Two helices on a lysine-rich face of RecX

The target is RecX from Candidatus Kinetoplastibacterium, possibly a single domain of it. RecX proteins are known as regulators of the recombinase RecA. The site poses a mixed chemical problem: greasy and aromatic side chains lie among many lysines, so a binder must bury oily surface while answering a lot of positive charge.

Target (RecX): MIKSLLSLAVKYLSKKDYSQESLRKKLSVHCDSNSDIDDVIEYLKTKGFVSDKRFVDNIIDKYSTNYGYCFITNLLKNNGVDSDLFLERISFLKNSEFDRACSLMIRKFPKGVSSDIKSYYKYARFLSNRGFTRDVVYKVIKATSISID

The binder is an 82-residue miniprotein with two helices joined by a long loop.

Starting binder: SRKRLERIAKKLEKILDRILELLLRLRQRNQRAQNRRFQADPDAPPDPDADDSNADFDRKVEKAYKRFEKYLDAWFDALEKL

Here is the predicted structure of the unmutated complex.
């Protein structure tokens, strides 16, 4: 059981990164023994093949360029990663959110952001759909708006 | 002898570690390539469970995984004889 469970876990992990909890859920489909699953996960942790720290780093690396704090923290929560355990990484997201949203707006709207009310709702929806906080959305649109003479 | 079996099991574990490292590197390279494609399209919907595969990546992973299974079997066989 442990040998076949380990082989299956390595097969999963060779294709994508998993958090400990998301891997546990995958293995539970094939095994009722929580003790055997725990042993496999601990072995893979010792070998560095499973790491919640690396999982968090990979998620932030993938999404932080184009997505906000709320999206990323919900994604981590849905994968069973407690954001309280990675406060430094999570604080980086919150502290950098304004700059990341500004960079996104400049890339998406390189000629500038119009300041009229209809354009504001378009930009606010764009940023909100990507999980940026409402306070940051307002500040970013104001900061990236072009002056109209 | 018991000392010889312990030495064999230890060597097999080191080989398993190297294969695991190879699998991690293959996954990470594929993940970076797919992240670059994803980041280049900021309007792309997020899909954290999407399986973006290519034939070359899948072939390399399967070869490395088959080697992992072979040495895993041998490693457990050596451990059982201790």
């Amino acid at each position: 059981m442990i040998k076949s469970l380990l082989s299956l876990a390595v097969k999963y992990l060779s294709k994508k990164d998993y958090s400990q909890e998301s891997l546990r859920k995958k293995l539970s489909v094939h095994c009722d023994s929580n003790s055997d699953i725990d042993d496999v996960i601990e072995y893979l942790k010792t070998k560095g093949f499973v790491s919640d720290k690396r999982f968090v780093d990979n998620i932030i690396d993938k999404y932080s360029t184009n997505y906000g704090y709320c999206f990323i923290t919900n994604l981590l929560k849905n994968n069973g990663v407690d954001s309280d355990l990675f406060l430094e990484r999570i604080s980086f997201l919150k502290n950098s959110e304004f700059d990341r949203a500004c960079s996104l707006m400049i890339r998406k709207f390189p000629k500038g952001v119009s300041s009229d009310i209809k354009s504001y709702y378009k930009y606010a929806r764009f940023l909100s759909n990507r999980g940026f906080t409402r306070d940051v959305v307002y500040k970013v649109i104001k900061a990236t708006s072009i002056s109209i003479d | 002898s018991r000392k010889r079996l312990e030495r064999i099991a230890k060597k097999l574990e080191k080989i398993l570690d190297r294969i695991l490292e190879l699998l991690l590197r293959l996954r990470q390279r594929n993940q970076r390539a797919q992240n670059r494609r994803f980041q280049a399209d900021p309007d792309a919907p997020p899909d954290p469970d999407a399986d973006d595969s290519n034939a070359d990546f899948d072939r390399k992973v399967e070869k490395a995984y088959k080697r992992f299974e072979k040495y895993l079997d041998a490693w457990f066989d050596a451990l059982e004889k201790l």

Every structure and every outcome below is computed, not measured, so statements about binding are predictions rather than laboratory findings.

In the starting model, helix 1 of the binder runs past the target's K47 and F49. Its L20, L23 and L24 supply oily surface, while E13 and D17 pair with K47. The loop meets Y67, F71 and K108. On helix 2, Y65 and L72 pack around the target's S7, and D58, E62 and D73 face lysines. Each variant below is compared with the reference, the best design up to that point.

1. The first edit is Q to L at position 39, near the end of helix 1, and the variant is expected to be a much weaker binder than the starting design. In the reference, the side chain of Q39 hydrogen-bonds to the backbone of the target's D61 and K62. Leucine cannot make those bonds, which may be why the model no longer settles on a confident placement for the binder. The reference stays as it was.

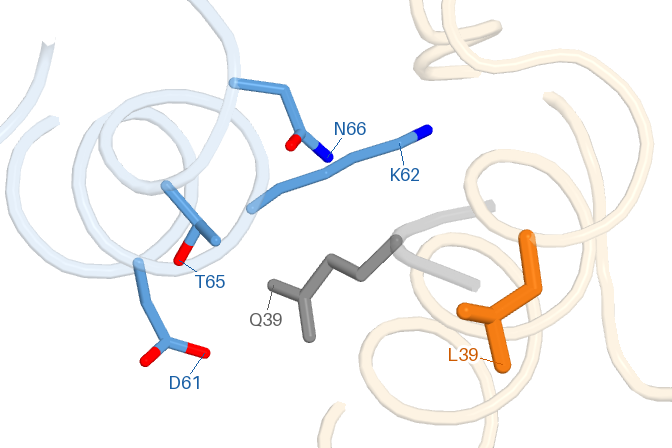
Q to L at position 39, laid onto the earlier design's pose, with the old side chain gray, the new one orange and the target's D61, K62, T65 and N66 blue. Dashes in these pictures mark polar contacts in a single prediction; the text goes by what most predictions agree on, which may be fewer bonds.

2. Next comes L to F at position 24, in the middle of helix 1. This variant is also expected to be a much weaker binder. L24 rests against the target's F49 in the reference; with phenylalanine, the complex has no confident arrangement. Both side chains are oily, so polarity is not the issue. The larger ring may simply be too big for the space, though there are no reliable new contacts to confirm it. L24 is kept.

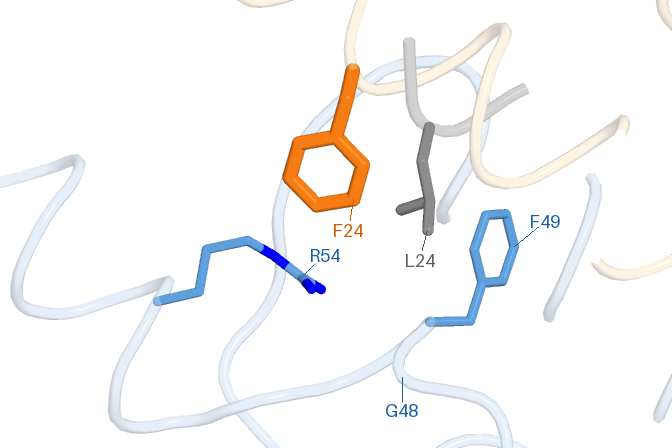
L to F at position 24, laid onto the earlier design's pose, with the target's G48, F49 and R54.

3. At position 20, one helical turn before L24, L is changed to R, and the prediction is a much weaker binder. L20 packs against V10, K47 and F49 of the target. Arginine brings a positive charge close to K47 and gives up a compact oily side chain, a plausible reason for the confident placement being lost. The reference does not change.

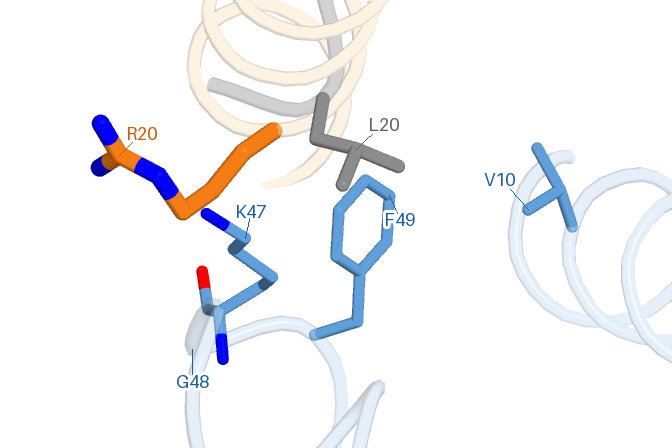
L to R at position 20, with the target's V10, K47, G48 and F49.

4. Position 23, also on helix 1, goes from L to I, and the variant is expected to be a stronger binder. Both residues pack on the target's S14 and F49, so the direct contacts do not explain the gain. Elsewhere, P42 now packs on K108, F76 packs on I2, and the backbone of D41 bonds to N66, while D43 loses its salt bridge with R130 and D58 loses the one with K15. The edit is carried forward: the reference now has I23.

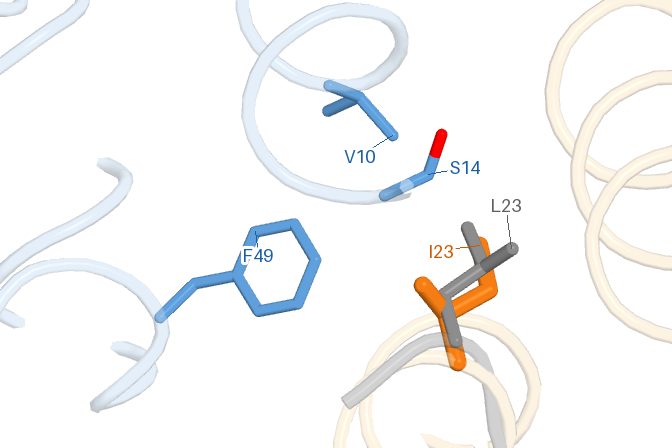
L to I at position 23, with the target's V10, S14 and F49.

5. In the loop, P to I at position 46 gives a variant that is expected to be a weaker binder than the new reference. P46 packs on the target's Y67 and F71, and I46 touches both of these and Y63 as well. Local packing therefore does not account for the drop. On helix 1, however, L20 loses its contacts with V10 and K47, and D17 no longer packs on K47, even as L16 gains Y43 and F49. Those losses may outweigh the extra loop contact. P46 stays.

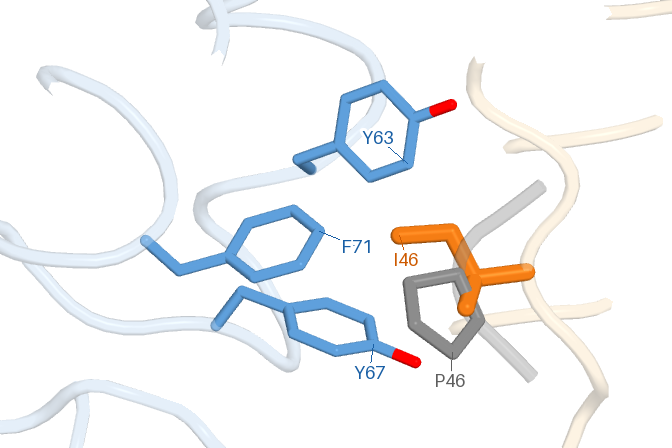
P to I at position 46, with the target's Y63, Y67 and F71.

6. Q to L at position 39 is now tried alongside I23, and the variant is expected to be a weaker binder. This time the binder is placed, so the exchange can be seen. The reference's Q39 side chain bonds to the backbone of D61 and K62 and packs on T65, while its own backbone bonds to N66. L39 has none of these and packs on R107 instead. An oily side chain in place of a hydrogen-bonding one looks like a poor trade here. Q39 stays.

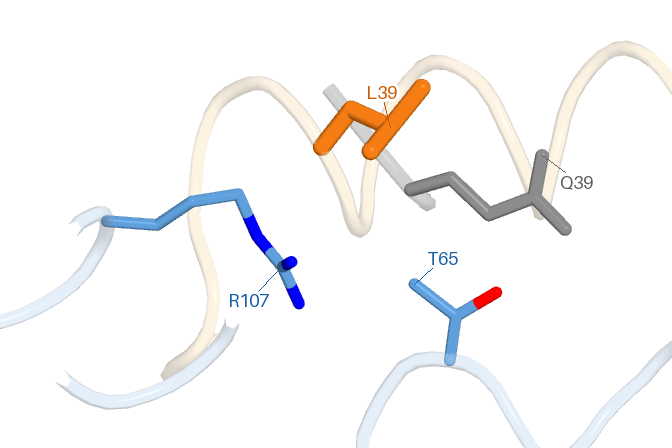
Q to L at position 39, with the old binder laid onto the new pose and the target's T65 and R107.

7. D to E at position 17, on helix 1, is expected to leave binding about the same. D17 packs on the target's K47 and forms a salt bridge with it, and E17 does both too. Keeping the negative charge probably explains the small effect, although L20 loses its contact with K47. With no clear gain, the reference keeps D17.

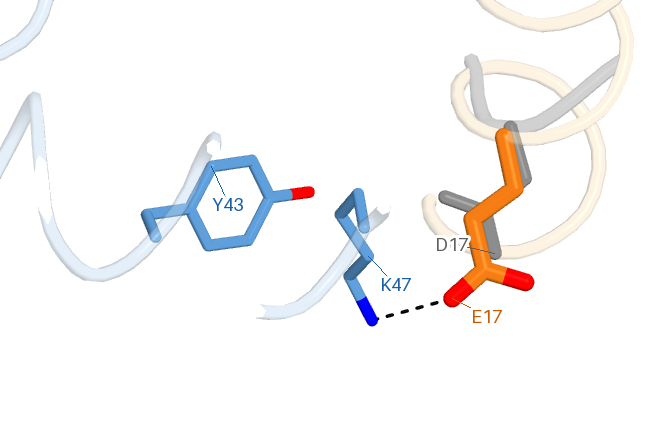
D to E at position 17, with the target's Y43 and K47.

8. Back at position 20, L is replaced by Y, and a much weaker binder is predicted. The reference's L20 still sits against V10, K47 and F49. Tyrosine is aromatic but also bulkier and partly polar, and the model finds no confident placement with it. Size is one possible cause, but without a trustworthy pose it remains a guess. L20 is retained.

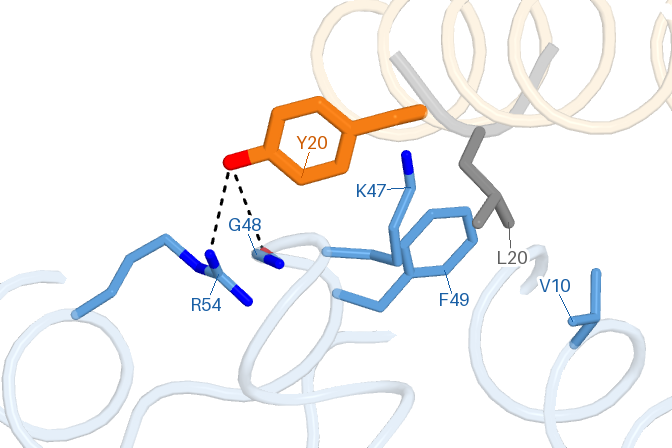
L to Y at position 20, with the target's V10, K47, G48, F49 and R54.

9. L to M at position 16, one turn before L20, yields a variant that is expected to be a stronger binder. L16 has no lasting contact with the target in the reference, and M16 only grazes Y43. The clearer change is next door: E13 gains a hydrogen bond to Y43 and packs on K47, while the backbone of F38 loses its bond to N66. Methionine's longer, more flexible side chain may suit this edge better. The edit is carried forward, so the reference now has M16 and I23.

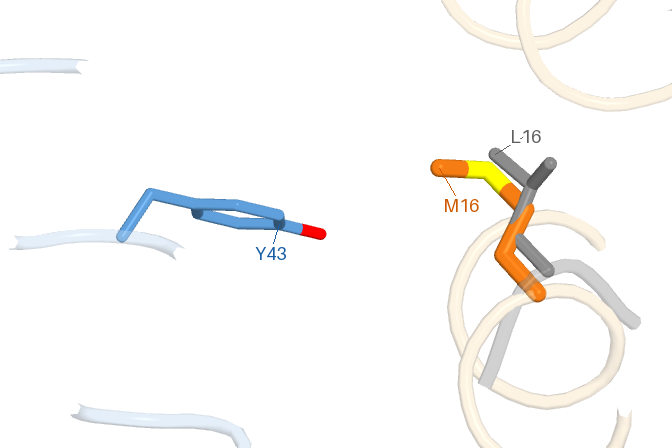
L to M at position 16, with the target's Y43.

10. L to R at position 20 is repeated in this reference, and the variant is again expected to be a much weaker binder. Now there is a pose to read. The R20 side chain hydrogen-bonds to the backbone of K47 and packs on G48 and F49, but contact with V10 is gone. E13 loses its bond to Y43 and its packing on K47, and D17 also stops packing on K47. M16 and I19 pick up some contact with F49, evidently too little to compensate. Putting a positive charge beside a lysine may be part of the cost. L20 remains.

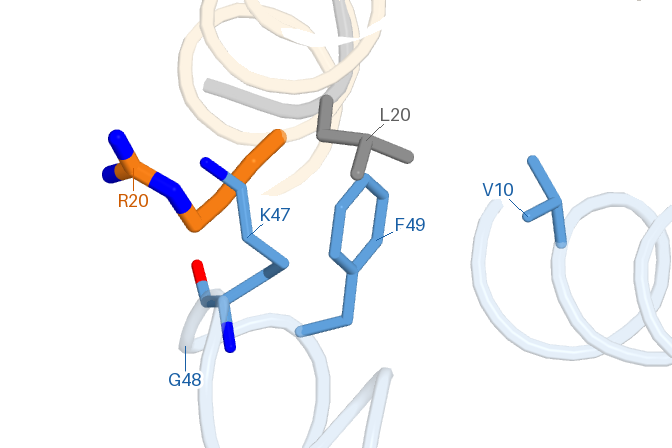
L to R at position 20, with the target's V10, K47, G48 and F49.

11. On helix 2, L to W at position 72 is expected to make a weaker binder. L72 packs on K3, L6 and S7 of the target. W72 keeps K3 and L6 and adds a side-chain hydrogen bond to the backbone of K3, but it leaves S7. Y65 loses its hydrogen bond to S7 as well, and E13 loses its bond to Y43 and its packing on K47. The bulk of tryptophan may disturb a fit that leucine allows, despite a new salt bridge between D77 and K3. L72 stays in place.

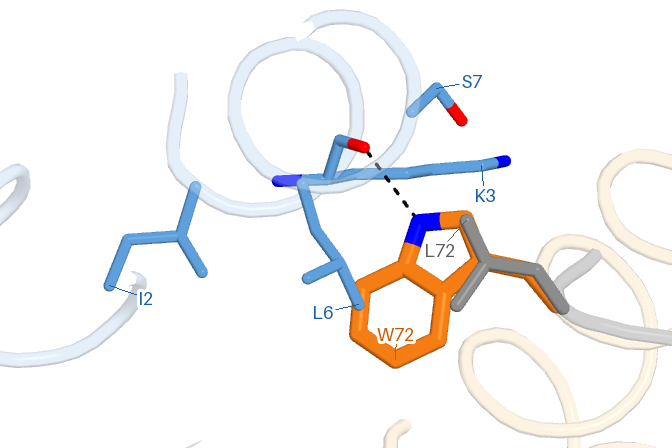
L to W at position 72, with the target's I2, K3, L6 and S7.

12. Q to R at position 31, on helix 1, is expected to bind about as well as the reference. Q31 only skims the target's K62. R31 looks much busier: it hydrogen-bonds to N58, packs on it and forms a salt bridge with D61, while N35 gains a hydrogen bond to D61. The contacts alone would suggest a gain, so they do not explain the flat result. The reference keeps Q31.

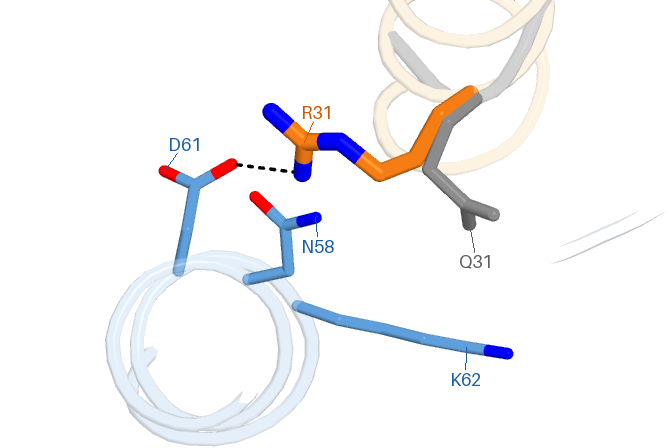
Q to R at position 31, with the target's N58, D61 and K62.

13. N to H at position 30, also on helix 1, is expected to make little difference to binding. Neither N30 nor H30 has a lasting contact with the target. A swap between two polar side chains away from the interface would reasonably have little effect. N30 is kept.

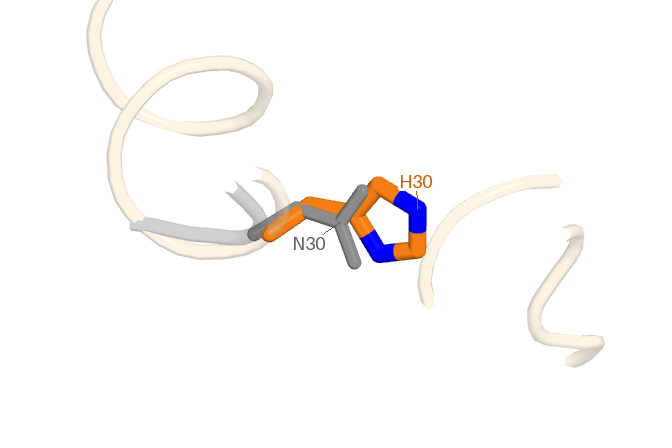
N to H at position 30, where no target residue is close enough to be drawn.

14. E to D at position 13, near the start of helix 1, produces a variant that is expected to be a much weaker binder. E13 hydrogen-bonds to the target's Y43, packs on K47 and forms a salt bridge with K47. D13 keeps only the salt bridge. Aspartate has the same charge on a shorter side chain, so lost reach is a likely reason. Farther along, the backbone of Q39 also loses its bond to N66. E13 stays.

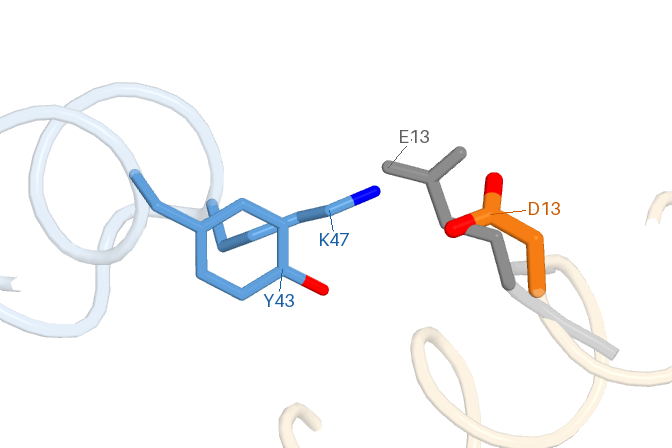
E to D at position 13, with the target's Y43 and K47.

15. P to F at position 45, in the loop, is expected to give a binder of about the same strength. Both P45 and F45 lie at the margin of the target's Y67 without packing firmly. An added aromatic ring can help only if it finds a surface to cover, and this one apparently does not. The reference keeps P45.

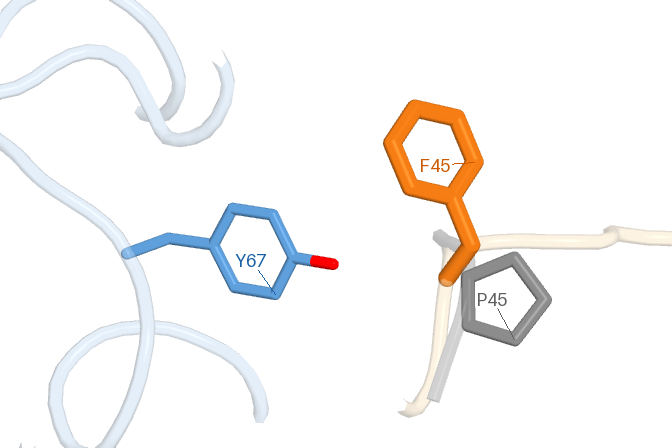
P to F at position 45, with the target's Y67.

16. D to A at position 52, farther along the loop, brings no real change in expected binding. Neither residue has a lasting contact with the target. Removing this negative charge appears to cost little, probably because it is not paired with any of the target's lysines. D52 remains.

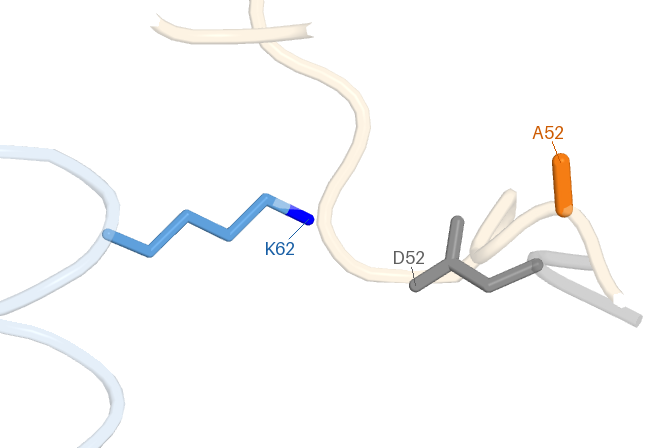
D to A at position 52, with the target's K62.

17. At position 23, I is replaced by H, and the variant is expected to be a much weaker binder. I23 packs on the target's S14 and F49, and with histidine the confident placement disappears. Histidine is more polar than isoleucine or the original leucine, so it is probably less suited to an oily contact with F49. I23 is retained.

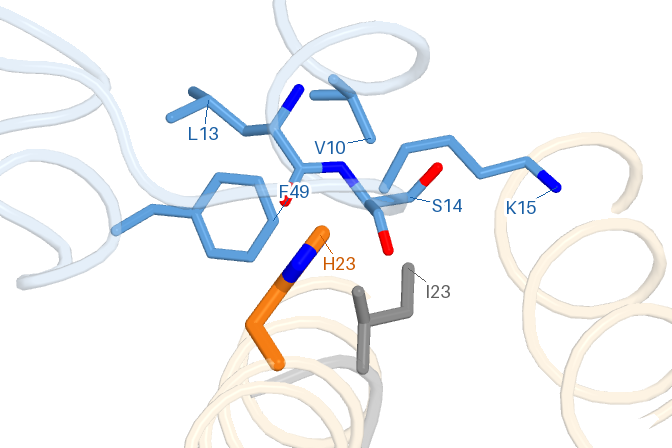
I to H at position 23, laid onto the earlier design's pose, with the target's V10, L13, S14, K15 and F49.

18. Finally, Q to R at position 39 is expected to bind about as well as the reference. The R39 side chain still hydrogen-bonds to the backbone of D61 and packs on T65, and the backbone bond to N66 survives. It loses the bond to K62's backbone but gains a salt bridge with D61, and N35 adds a hydrogen bond to D61. These gains and losses may roughly cancel. Q39 stays.

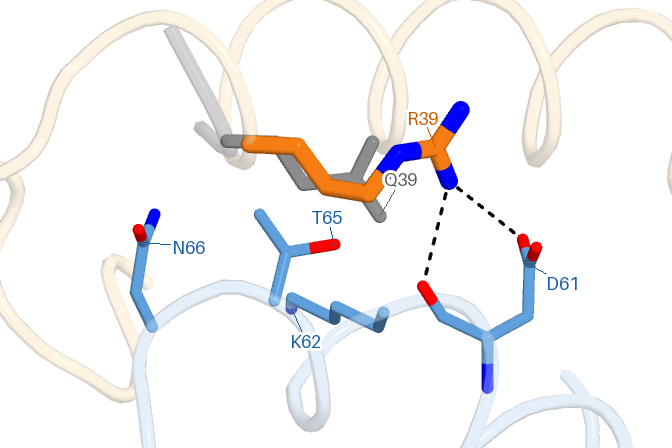
Q to R at position 39, with the target's D61, K62, T65 and N66.

The best design is therefore the one with M16 and I23, and it is expected to be a stronger binder than the starting design.

Final binder: SRKRLERIAKKLEKIMDRILELILRLRQRNQRAQNRRFQADPDAPPDPDADDSNADFDRKVEKAYKRFEKYLDAWFDALEKL

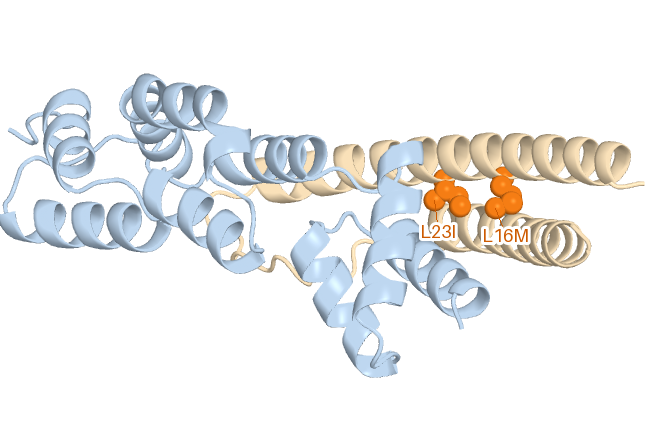
The whole final complex, with the target pale blue, the binder pale orange and the side chains that differ from the start shown as orange spheres.

What does this target want from a binder? The predictions favor a first helix with a compact oily strip facing V10, S14 and F49. Position 20 should stay leucine, since arginine and tyrosine both fare much worse. Position 23 prefers isoleucine to leucine and does not tolerate histidine. Position 24 holds leucine better than phenylalanine, though that is the only swap tried there.

Beside this strip, K47 calls for negative charge. Position 17 accepts aspartate or glutamate, but position 13 needs glutamate's length to reach Y43 as well as K47. Methionine at position 16 is favored over leucine, for reasons the contacts only partly show.

At the far end of helix 1, position 39 needs a side chain that can hydrogen-bond near D61 and K62. Glutamine and arginine serve about equally, while leucine is worse in both backgrounds. On helix 2, leucine at position 72 suits K3, L6 and S7 better than tryptophan does. In the loop, proline at position 46 is preferred to isoleucine beside Y67 and F71.

The things to avoid are positive charge next to K47, extra bulk in the leucine contacts, and oily side chains where the target offers hydrogen bonds. New contacts are not a reliable sign of improvement either: R31 gains several with no predicted benefit. Positions 30, 45 and 52 appear tolerant of the single edits tried, which makes them more useful for adjusting other properties than for seeking affinity.